Interviewer: How does a nanobody grip a site where greasy helical side chains lie beside a strand edge and scattered charges? The target is an SCP2 sterol-binding domain-containing protein from Pseudomonadota.

Target sequence: MSPRELLHQLPSVFNKVAAGPLRCTIQFIASESAYVTVADGTCTVCDGTAPDADLVVTLSDKYLVELLKGKLNPAIGLMLRKLKAEGNLDLGMSLTSLFDFSKL

Starting nanobody: DVQLVESGGGLVQPGGSLRLSCAASGDTFSISLMGWYRQAPGKQRELVATISRLGNTQYADSVKGRFTISRDNAKNTVYLQMNSLRPEDTAVYYCNAIRSRGRGPSEHYWGQGTLVTVSS

This is the structural model for those sequences.
Amino acid sequence: MSPRELLHQLPSVFNKVAAGPLRCTIQFIASESAYVTVADGTCTVCDGTAPDADLVVTLSDKYLVELLKGKLNPAIGLMLRKLKAEGNLDLGMSLTSLFDFSKL
Amino acid sequence: DVQLVESGGGLVQPGGSLRLSCAASGDTFSISLMGWYRQAPGKQRELVATISRLGNTQYADSVKGRFTISRDNAKNTVYLQMNSLRPEDTAVYYCNAIRSRGRGPSEHYWGQGTLVTVSS
Repeated sequence: MSPRELLHQLPSVFNKVAAGPLRCTIQFIASESAYVTVADGTCTVCDGTAPDADLVVTLSDKYLVELLKGKLNPAIGLMLRKLKAEGNLDLGMSLTSLFDFSKL
Repeated sequence: DVQLVESGGGLVQPGGSLRLSCAASGDTFSISLMGWYRQAPGKQRELVATISRLGNTQYADSVKGRFTISRDNAKNTVYLQMNSLRPEDTAVYYCNAIRSRGRGPSEHYWGQGTLVTVSS
């Protein structure tokens, strides 16, 4: 399954209780880009580039698949330079609370 | 800029304990993630533990249950409590911090290291 196809499955593993009133947009940049929008207890995914992202994560397709399958923790990825991040890094550290990557 | 200063290293017997400190100074408000690495003689540097601003922690499997990372926000200091030390824990321990710039890539900062020797 491609990283883009995995990204589009994020709504199926979204934890709306953990998200609460959170409103944010997270941009993923790999060979194909997509962004995730969380708002009003829902999660949607769109291909391409968001007009206004709170966090931009750049990584190879390999590491994006590992991240989405729970094989790469976001903090570990950032520390080991397996991903680059720009913007709200605290939001990046919350990814494993917002999504249950063990189910992908 | 951010400056990191490690302390607390030394010589300890197997089974003993040490507490490492990493004091951050400078633009510390923007630090989102801190951690400890270690490098043993002849080995590659390895990640030991991390702690986020939110308090989320991660540990290498080799230290789980023996080491605890913690932070003191008032002092901008991160600690590594090392218990049940083994000769294999002998290494130079380095503090690392990741600073958010808001816009632009995050920045990594390193301390100069503190030596821990576990030997009878």

Designer: It has to cover the nonpolar surface while satisfying the polar groups nearby. All structures here are computed, and every verdict on binding is a prediction, not a measurement. Numbering is sequential along each chain, not an antibody scheme. The baseline is the best design so far.

Interviewer: What does alanine in place of the binder's Ser106, in CDR3, do?

Designer: It is predicted to be tolerated, with no real change. Both residues hydrogen-bond to target Ala85 backbone to backbone, which needs no hydroxyl, and alanine adds contact with target Leu89. The starting design remains the baseline.

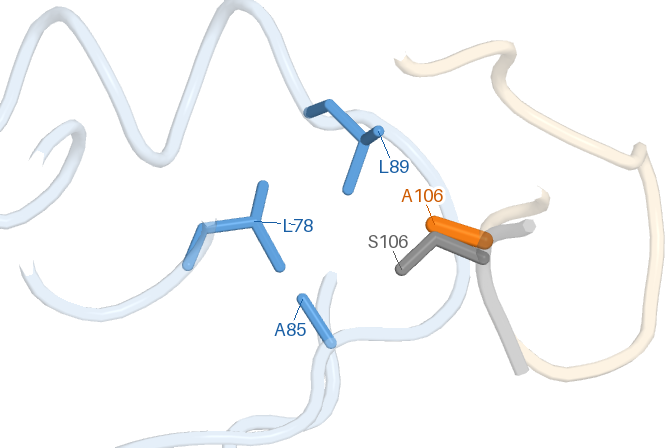
Alanine in place of Ser106 near target Leu78, Ala85 and Leu89, with the old side chain gray, the new one orange and target residues blue. The close-ups each come from a single predicted structure, whose polar contacts are dashed; only those that persist from model to model count as bonds in the text.

Interviewer: And glutamine in place of Leu33, aspartate in place of Ser100 and serine in place of Gly102?

Designer: Computed binding goes down sharply, and no reliable pose emerges. Leu33, in CDR1, lies against target Ala75, Met79 and Met93, a patch that probably suits an amide poorly. Ser100 and Gly102 both bond to target Gly87's backbone, so any of the edits could matter.

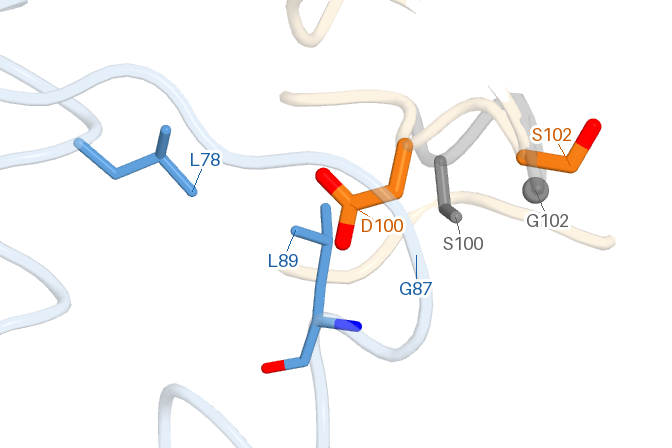
Aspartate at 100 and serine at 102, laid onto the baseline pose near target Leu78, Gly87 and Leu89.

Interviewer: What about tyrosine in place of Leu33, phenylalanine in place of Asn56 and histidine in place of Pro105?

Designer: The calculation strongly disfavors them and cannot place the binder confidently. Tyrosine may fit leucine's niche badly, but the variant also alters Asn56, which bonds to target Met93's backbone, and removes a proline that may shape CDR3.

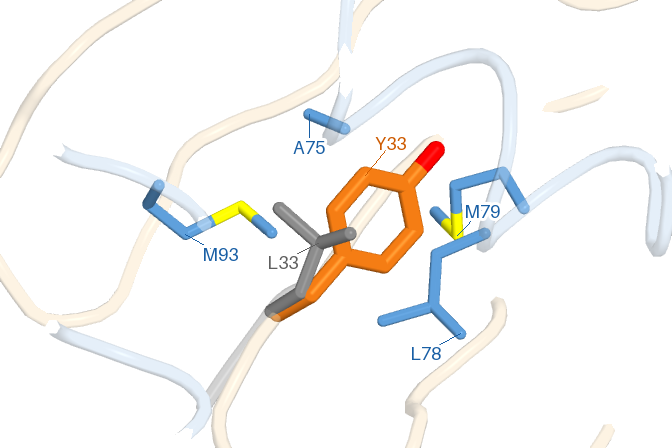
Tyrosine at 33, laid onto the baseline pose near target Ala75, Leu78, Met79 and Met93.

Interviewer: Take asparagine in place of Ser32, tyrosine in place of Ile98 and arginine in place of Pro105.

Designer: That is predicted to be very damaging, leaving the pose uncertain. Ser32 touches target Leu89, and Ile98 rests on target Leu78 and Met79. Added polar groups might suit those surfaces poorly, though no edit is isolated.

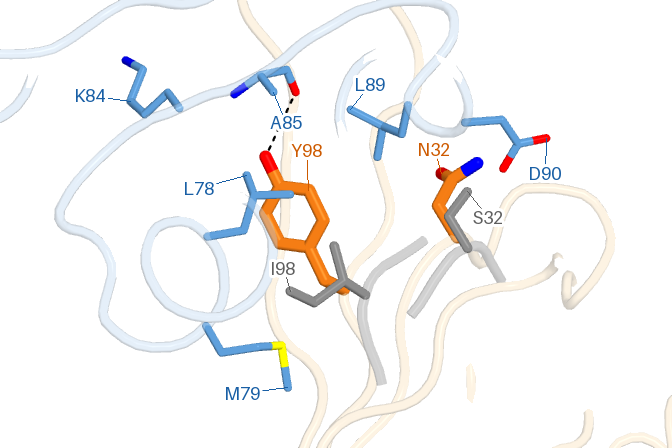
Tyrosine at 98 and asparagine at 32 near target Leu78, Met79, Leu89 and Asp90.

Interviewer: How about tyrosine in place of Gly35, methionine in place of Ile98 and tryptophan in place of Arg99?

Designer: Computed binding falls steeply, with no dependable pose. Gly35 just grazes target Met79, so a ring there could crowd the methionine. The CDR3 edits, beside target Leu78 and Leu89, may also contribute.

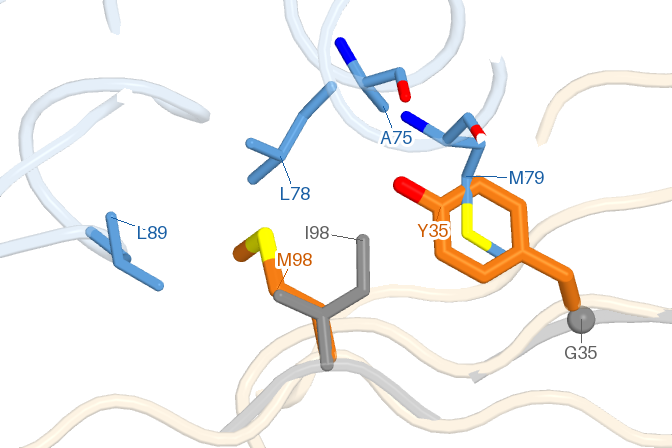
Methionine at 98 and tyrosine at 35, laid onto the baseline pose near target Ala75, Leu78, Met79 and Leu89.

Interviewer: What happens with only phenylalanine in place of Ser100?

Designer: It is heavily disfavored by the calculation, and the pose becomes unreliable. Serine bonds to target Gly87's backbone while nestling against Leu89. Phenylalanine has no hydroxyl to offer and probably needs too much room.

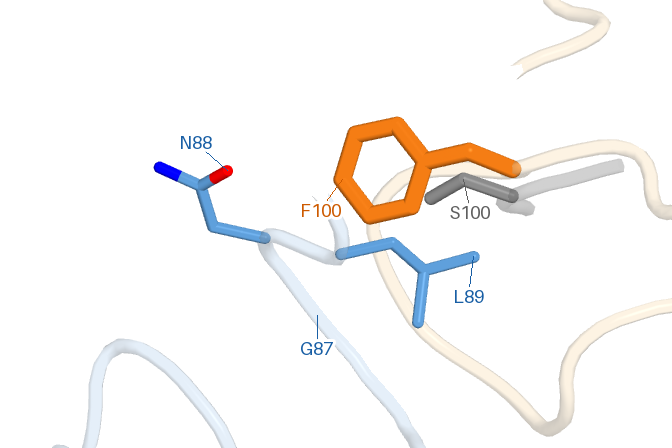
Phenylalanine at 100 near target Gly87, Asn88 and Leu89.

Interviewer: And isoleucine in place of Ser100?

Designer: Computed binding again goes far down, without a trustworthy pose. Isoleucine might seem a natural partner for target Leu89, but these two single edits suggest the position needs smallness, a hydroxyl, or both.

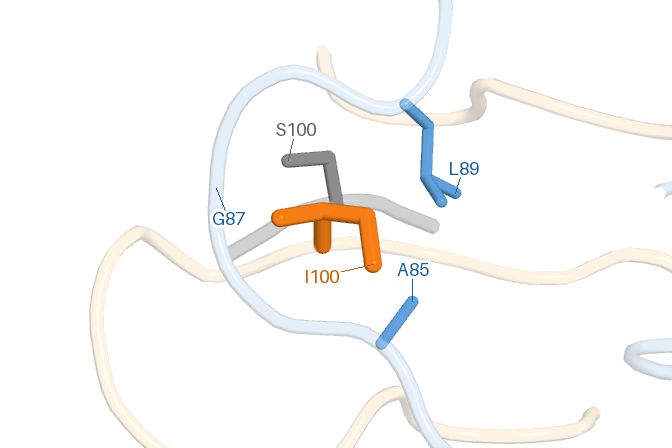
Isoleucine at 100 near target Ala85, Gly87 and Leu89.

Interviewer: Consider asparagine in place of Ser32, tyrosine in place of Asn96 and threonine in place of Ser100.

Designer: The set is predicted to be severely damaging. Yet each position keeps its contacts: 32 with target Leu89, 96 with Met79, and 100 with Gly87 and Leu89. Elsewhere, binder Gly104 loses its bond to target Glu86 and binder His108 leaves Met79, so the added bulk may displace CDR3.

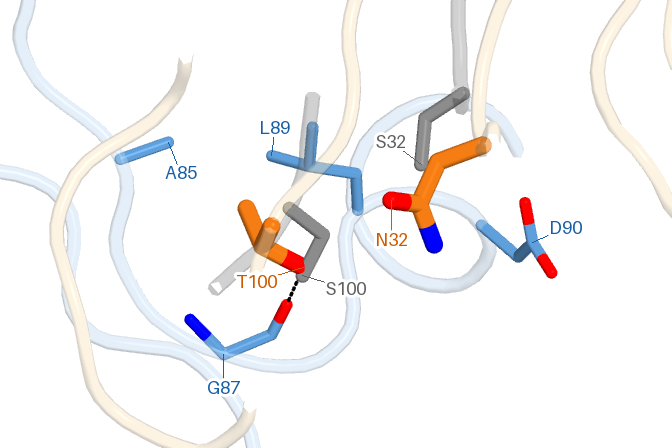
Threonine at 100 and asparagine at 32 near target Ala85, Gly87, Leu89 and Asp90.

Interviewer: What of tryptophan in place of both Ile98 and Arg99, with valine in place of Pro105?

Designer: The calculation disfavors this by a wide margin and finds no convincing pose. Adjacent tryptophans may be too large for the surface around target Leu78, Met79 and Leu89, though losing the proline could also matter.

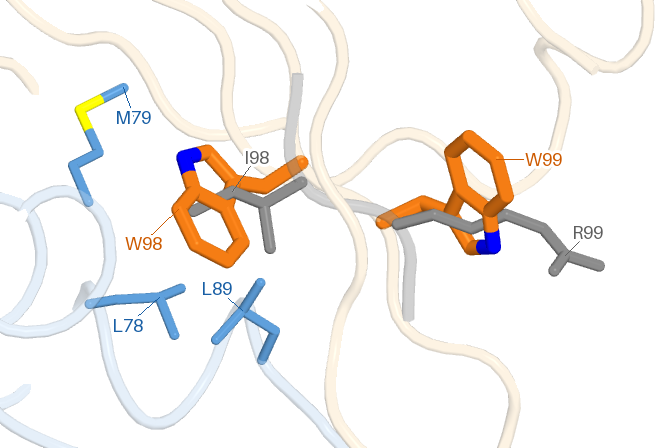
Tryptophans at 98 and 99 near target Leu78, Met79 and Leu89.

Interviewer: Suppose valine in place of Leu33, glycine in place of Asn56 and aspartate in place of Ser106.

Designer: Computed binding drops a long way, and the pose is in doubt. Valine may fall short of the target methionines, glycine lacks the amide that can bond to Met93, and aspartate brings charge beside the target strand at Ala85. Those effects cannot be separated.

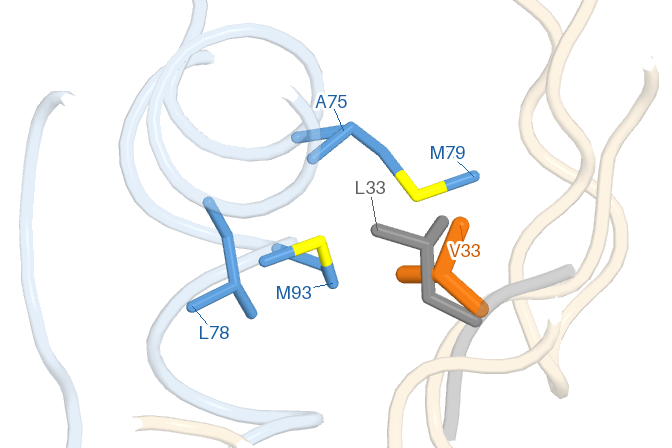
Valine at 33, laid onto the baseline pose near target Ala75, Leu78, Met79 and Met93.

Interviewer: And valine in place of Arg53, histidine in place of Arg103 and isoleucine in place of Pro105?

Designer: They are predicted to be highly damaging, with no settled pose. Arg53, in CDR2, forms a salt bridge with target Asp90 that valine cannot make. That is a plausible cause, since the other two positions only brush the target around Glu86, but it is unproven.

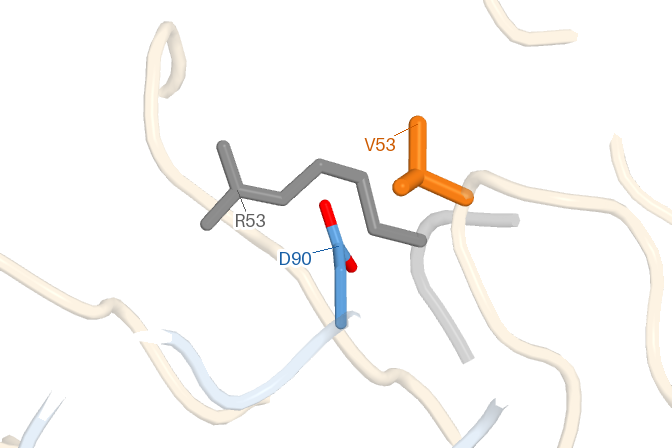
Valine at 53 near target Asp90.

Interviewer: How do leucine in place of Gly35, phenylalanine in place of Thr50 and valine in place of Asn96 fare?

Designer: They are strongly disfavored by the calculation, which yields no credible pose. All three positions border target Met79. Enlarging 35 and 50 may fill the hollow that the methionine needs.

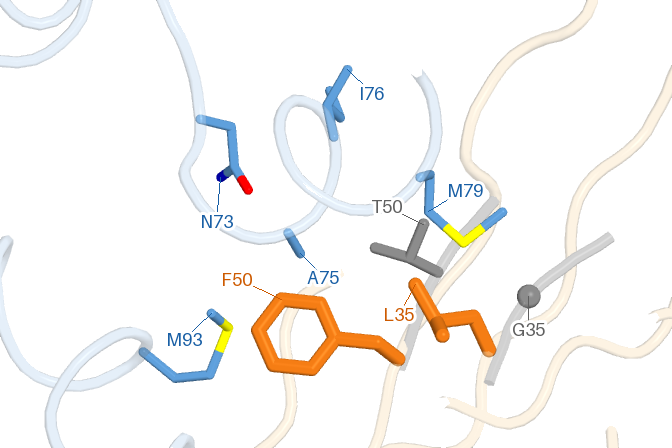
Phenylalanine at 50 and leucine at 35 near target Ala75, Ile76, Met79 and Met93.

Interviewer: What about phenylalanine in place of Ile98, leucine in place of Arg99 and glutamate in place of His108?

Designer: Computed binding goes up, and this variant becomes the baseline. Phe98 keeps nonpolar contact with target Leu78 and Met79, while Leu99, like the arginine, hardly meets Leu89. His108 lay against target Met79 and Arg81, whereas Glu108 forms a salt bridge with that arginine.

Binder Arg103 also gains a salt bridge to target Asp52 and a bond to Ala53's backbone. Binder Ser100 bonds to Leu89's backbone, while Gly104 loses its bond to Glu86. Charge pairing probably helps, but no single edit can claim the gain.

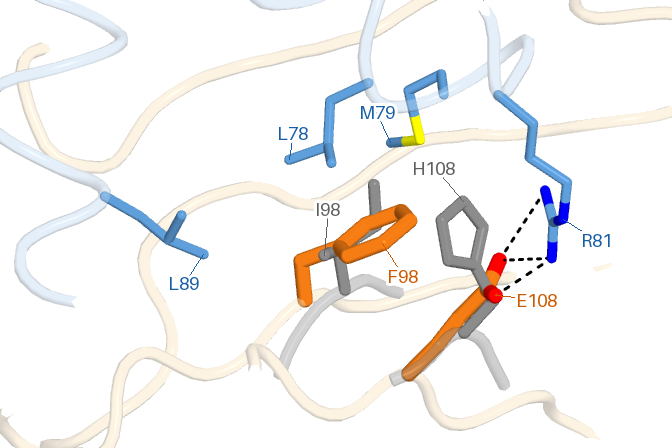
Phenylalanine at 98 and glutamate at 108 near target Leu78, Met79, Arg81 and Leu89.

Interviewer: From there, what do methionine in place of Leu33, lysine in place of Gly102 and asparagine in place of Gly104 do?

Designer: They are predicted to be very damaging. Met33 keeps leucine's contacts and adds target Leu78, but CDR3 shifts. Position 104 loses the backbone bond to target Gly87 that it makes in this baseline, and both new loop residues merely skim Glu86. Binder Arg101 picks up Gly87, yet Arg103 loses target Asp52, Ala53 and Asp54, which may explain the drop.

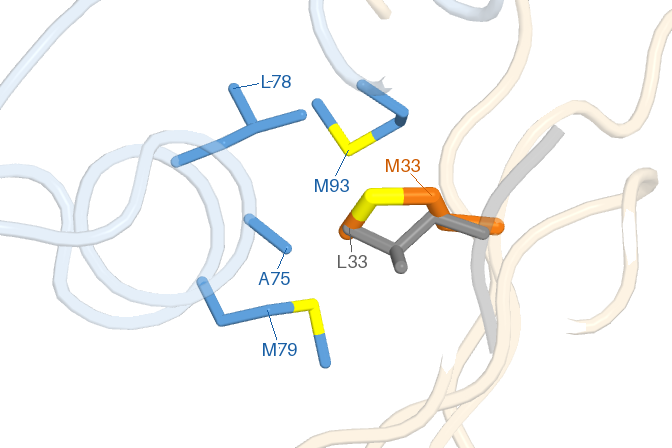
Methionine at 33 near target Ala75, Leu78, Met79 and Met93.

Interviewer: And alanine in place of Ser106 on this baseline?

Designer: Here it is favored by the calculation and carried forward. Alanine retains the backbone pairing with target Ala85 and the contact with Leu89. Serine's additional bond to Ala85 goes, as does binder Ser100's bond to Leu89, so the contacts don't explain the gain. An edit that is neutral in one background can count in another.

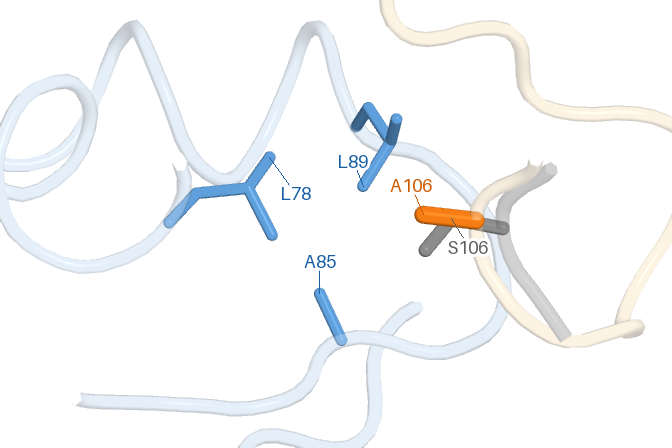
Alanine at 106 near target Leu78, Ala85 and Leu89.

Interviewer: Take phenylalanine in place of Leu33, alanine in place of Leu54 and lysine in place of Arg103.

Designer: Computed binding goes down markedly, so the baseline stands. Phe33 adds target Leu78 to leucine's contacts, and binder Leu47 and Ser100 gain contacts too. However, Ala54 gives up a faint touch on target Ser94, and Lys103 holds target Asp52 and Ala53 but not Asp54. Extra contact need not mean better fit, and the cause remains unclear.

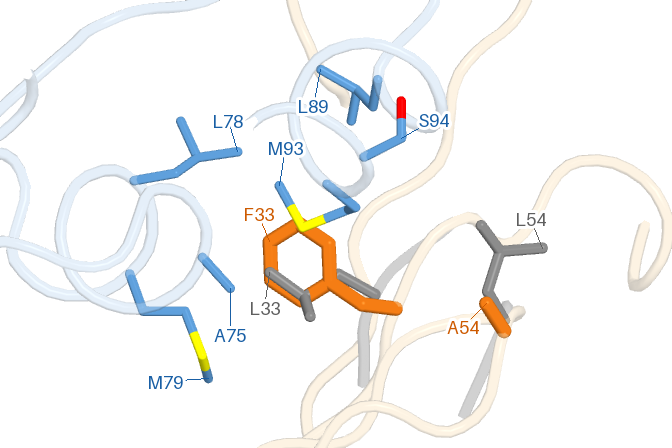
Phenylalanine at 33 and alanine at 54 near target Leu78, Met79, Met93 and Ser94.

Interviewer: What about alanine in place of Ser32, proline in place of Gly102 and leucine in place of Gly104?

Designer: These are predicted to be advantageous, and all are kept. Ala32 stays against target Leu89 but lacks serine's bond to Asp90. Pro102 lightly touches target Gly87, and Leu104 preserves the backbone bond to it. Binder Arg101 now bonds to Gly87 too, Ser100 regains Leu89's backbone, and Pro105 settles against Glu86, although Arg103 lets go of target Ala53 and Asp54. Replacing flexible glycines may steady the loop in a useful shape, but that is an inference about the group.

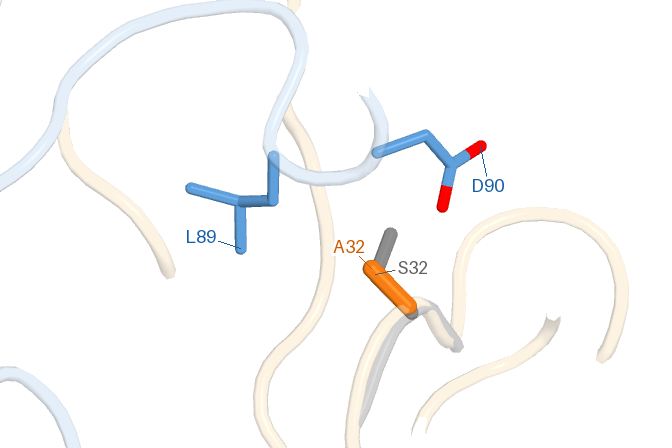
Alanine at 32 near target Leu89 and Asp90.

Interviewer: Which design comes out best?

Designer: That one, with a confident modelled interface and computed binding far above the start. It carries Ala32, Phe98, Leu99, Pro102, Leu104, Ala106 and Glu108.

Final sequence: DVQLVESGGGLVQPGGSLRLSCAASGDTFSIALMGWYRQAPGKQRELVATISRLGNTQYADSVKGRFTISRDNAKNTVYLQMNSLRPEDTAVYYCNAFLSRPRLPAEEYWGQGTLVTVSS

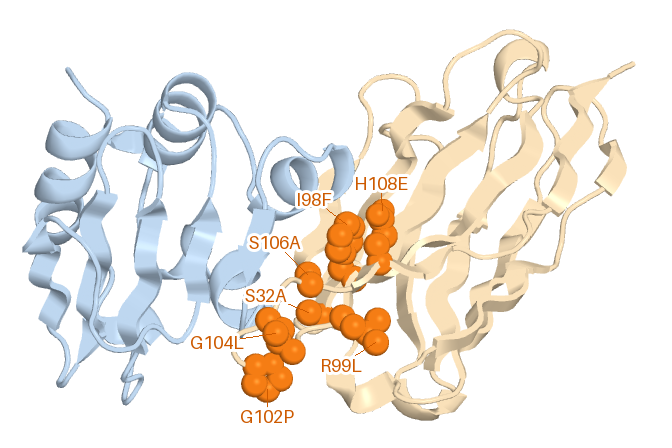
The final complex, with the target pale blue, the binder pale orange and side chains that differ from the start as orange spheres.

Interviewer: So what does this target want from a binder?

Designer: The predictions favor a snug, largely nonpolar cradle for target Met79, built from binder Leu33, Tyr37, Leu47, Thr50 and Phe98, with Tyr37 also bonding to its backbone. They favor small binder residues at 32, 100 and 106 around target Leu89, and a CDR3 whose backbone pairs with target Ala85 and Gly87. At the rim, they favor opposite charges: binder Arg53 with target Asp90, Arg103 with Asp52, and Glu108 with Arg81.

The clearest thing to avoid is a bulky nonpolar residue at binder position 100. Replacing Leu33, enlarging 35 or 50, and removing Arg53 or Pro105 also look risky, though that evidence comes only from combined edits.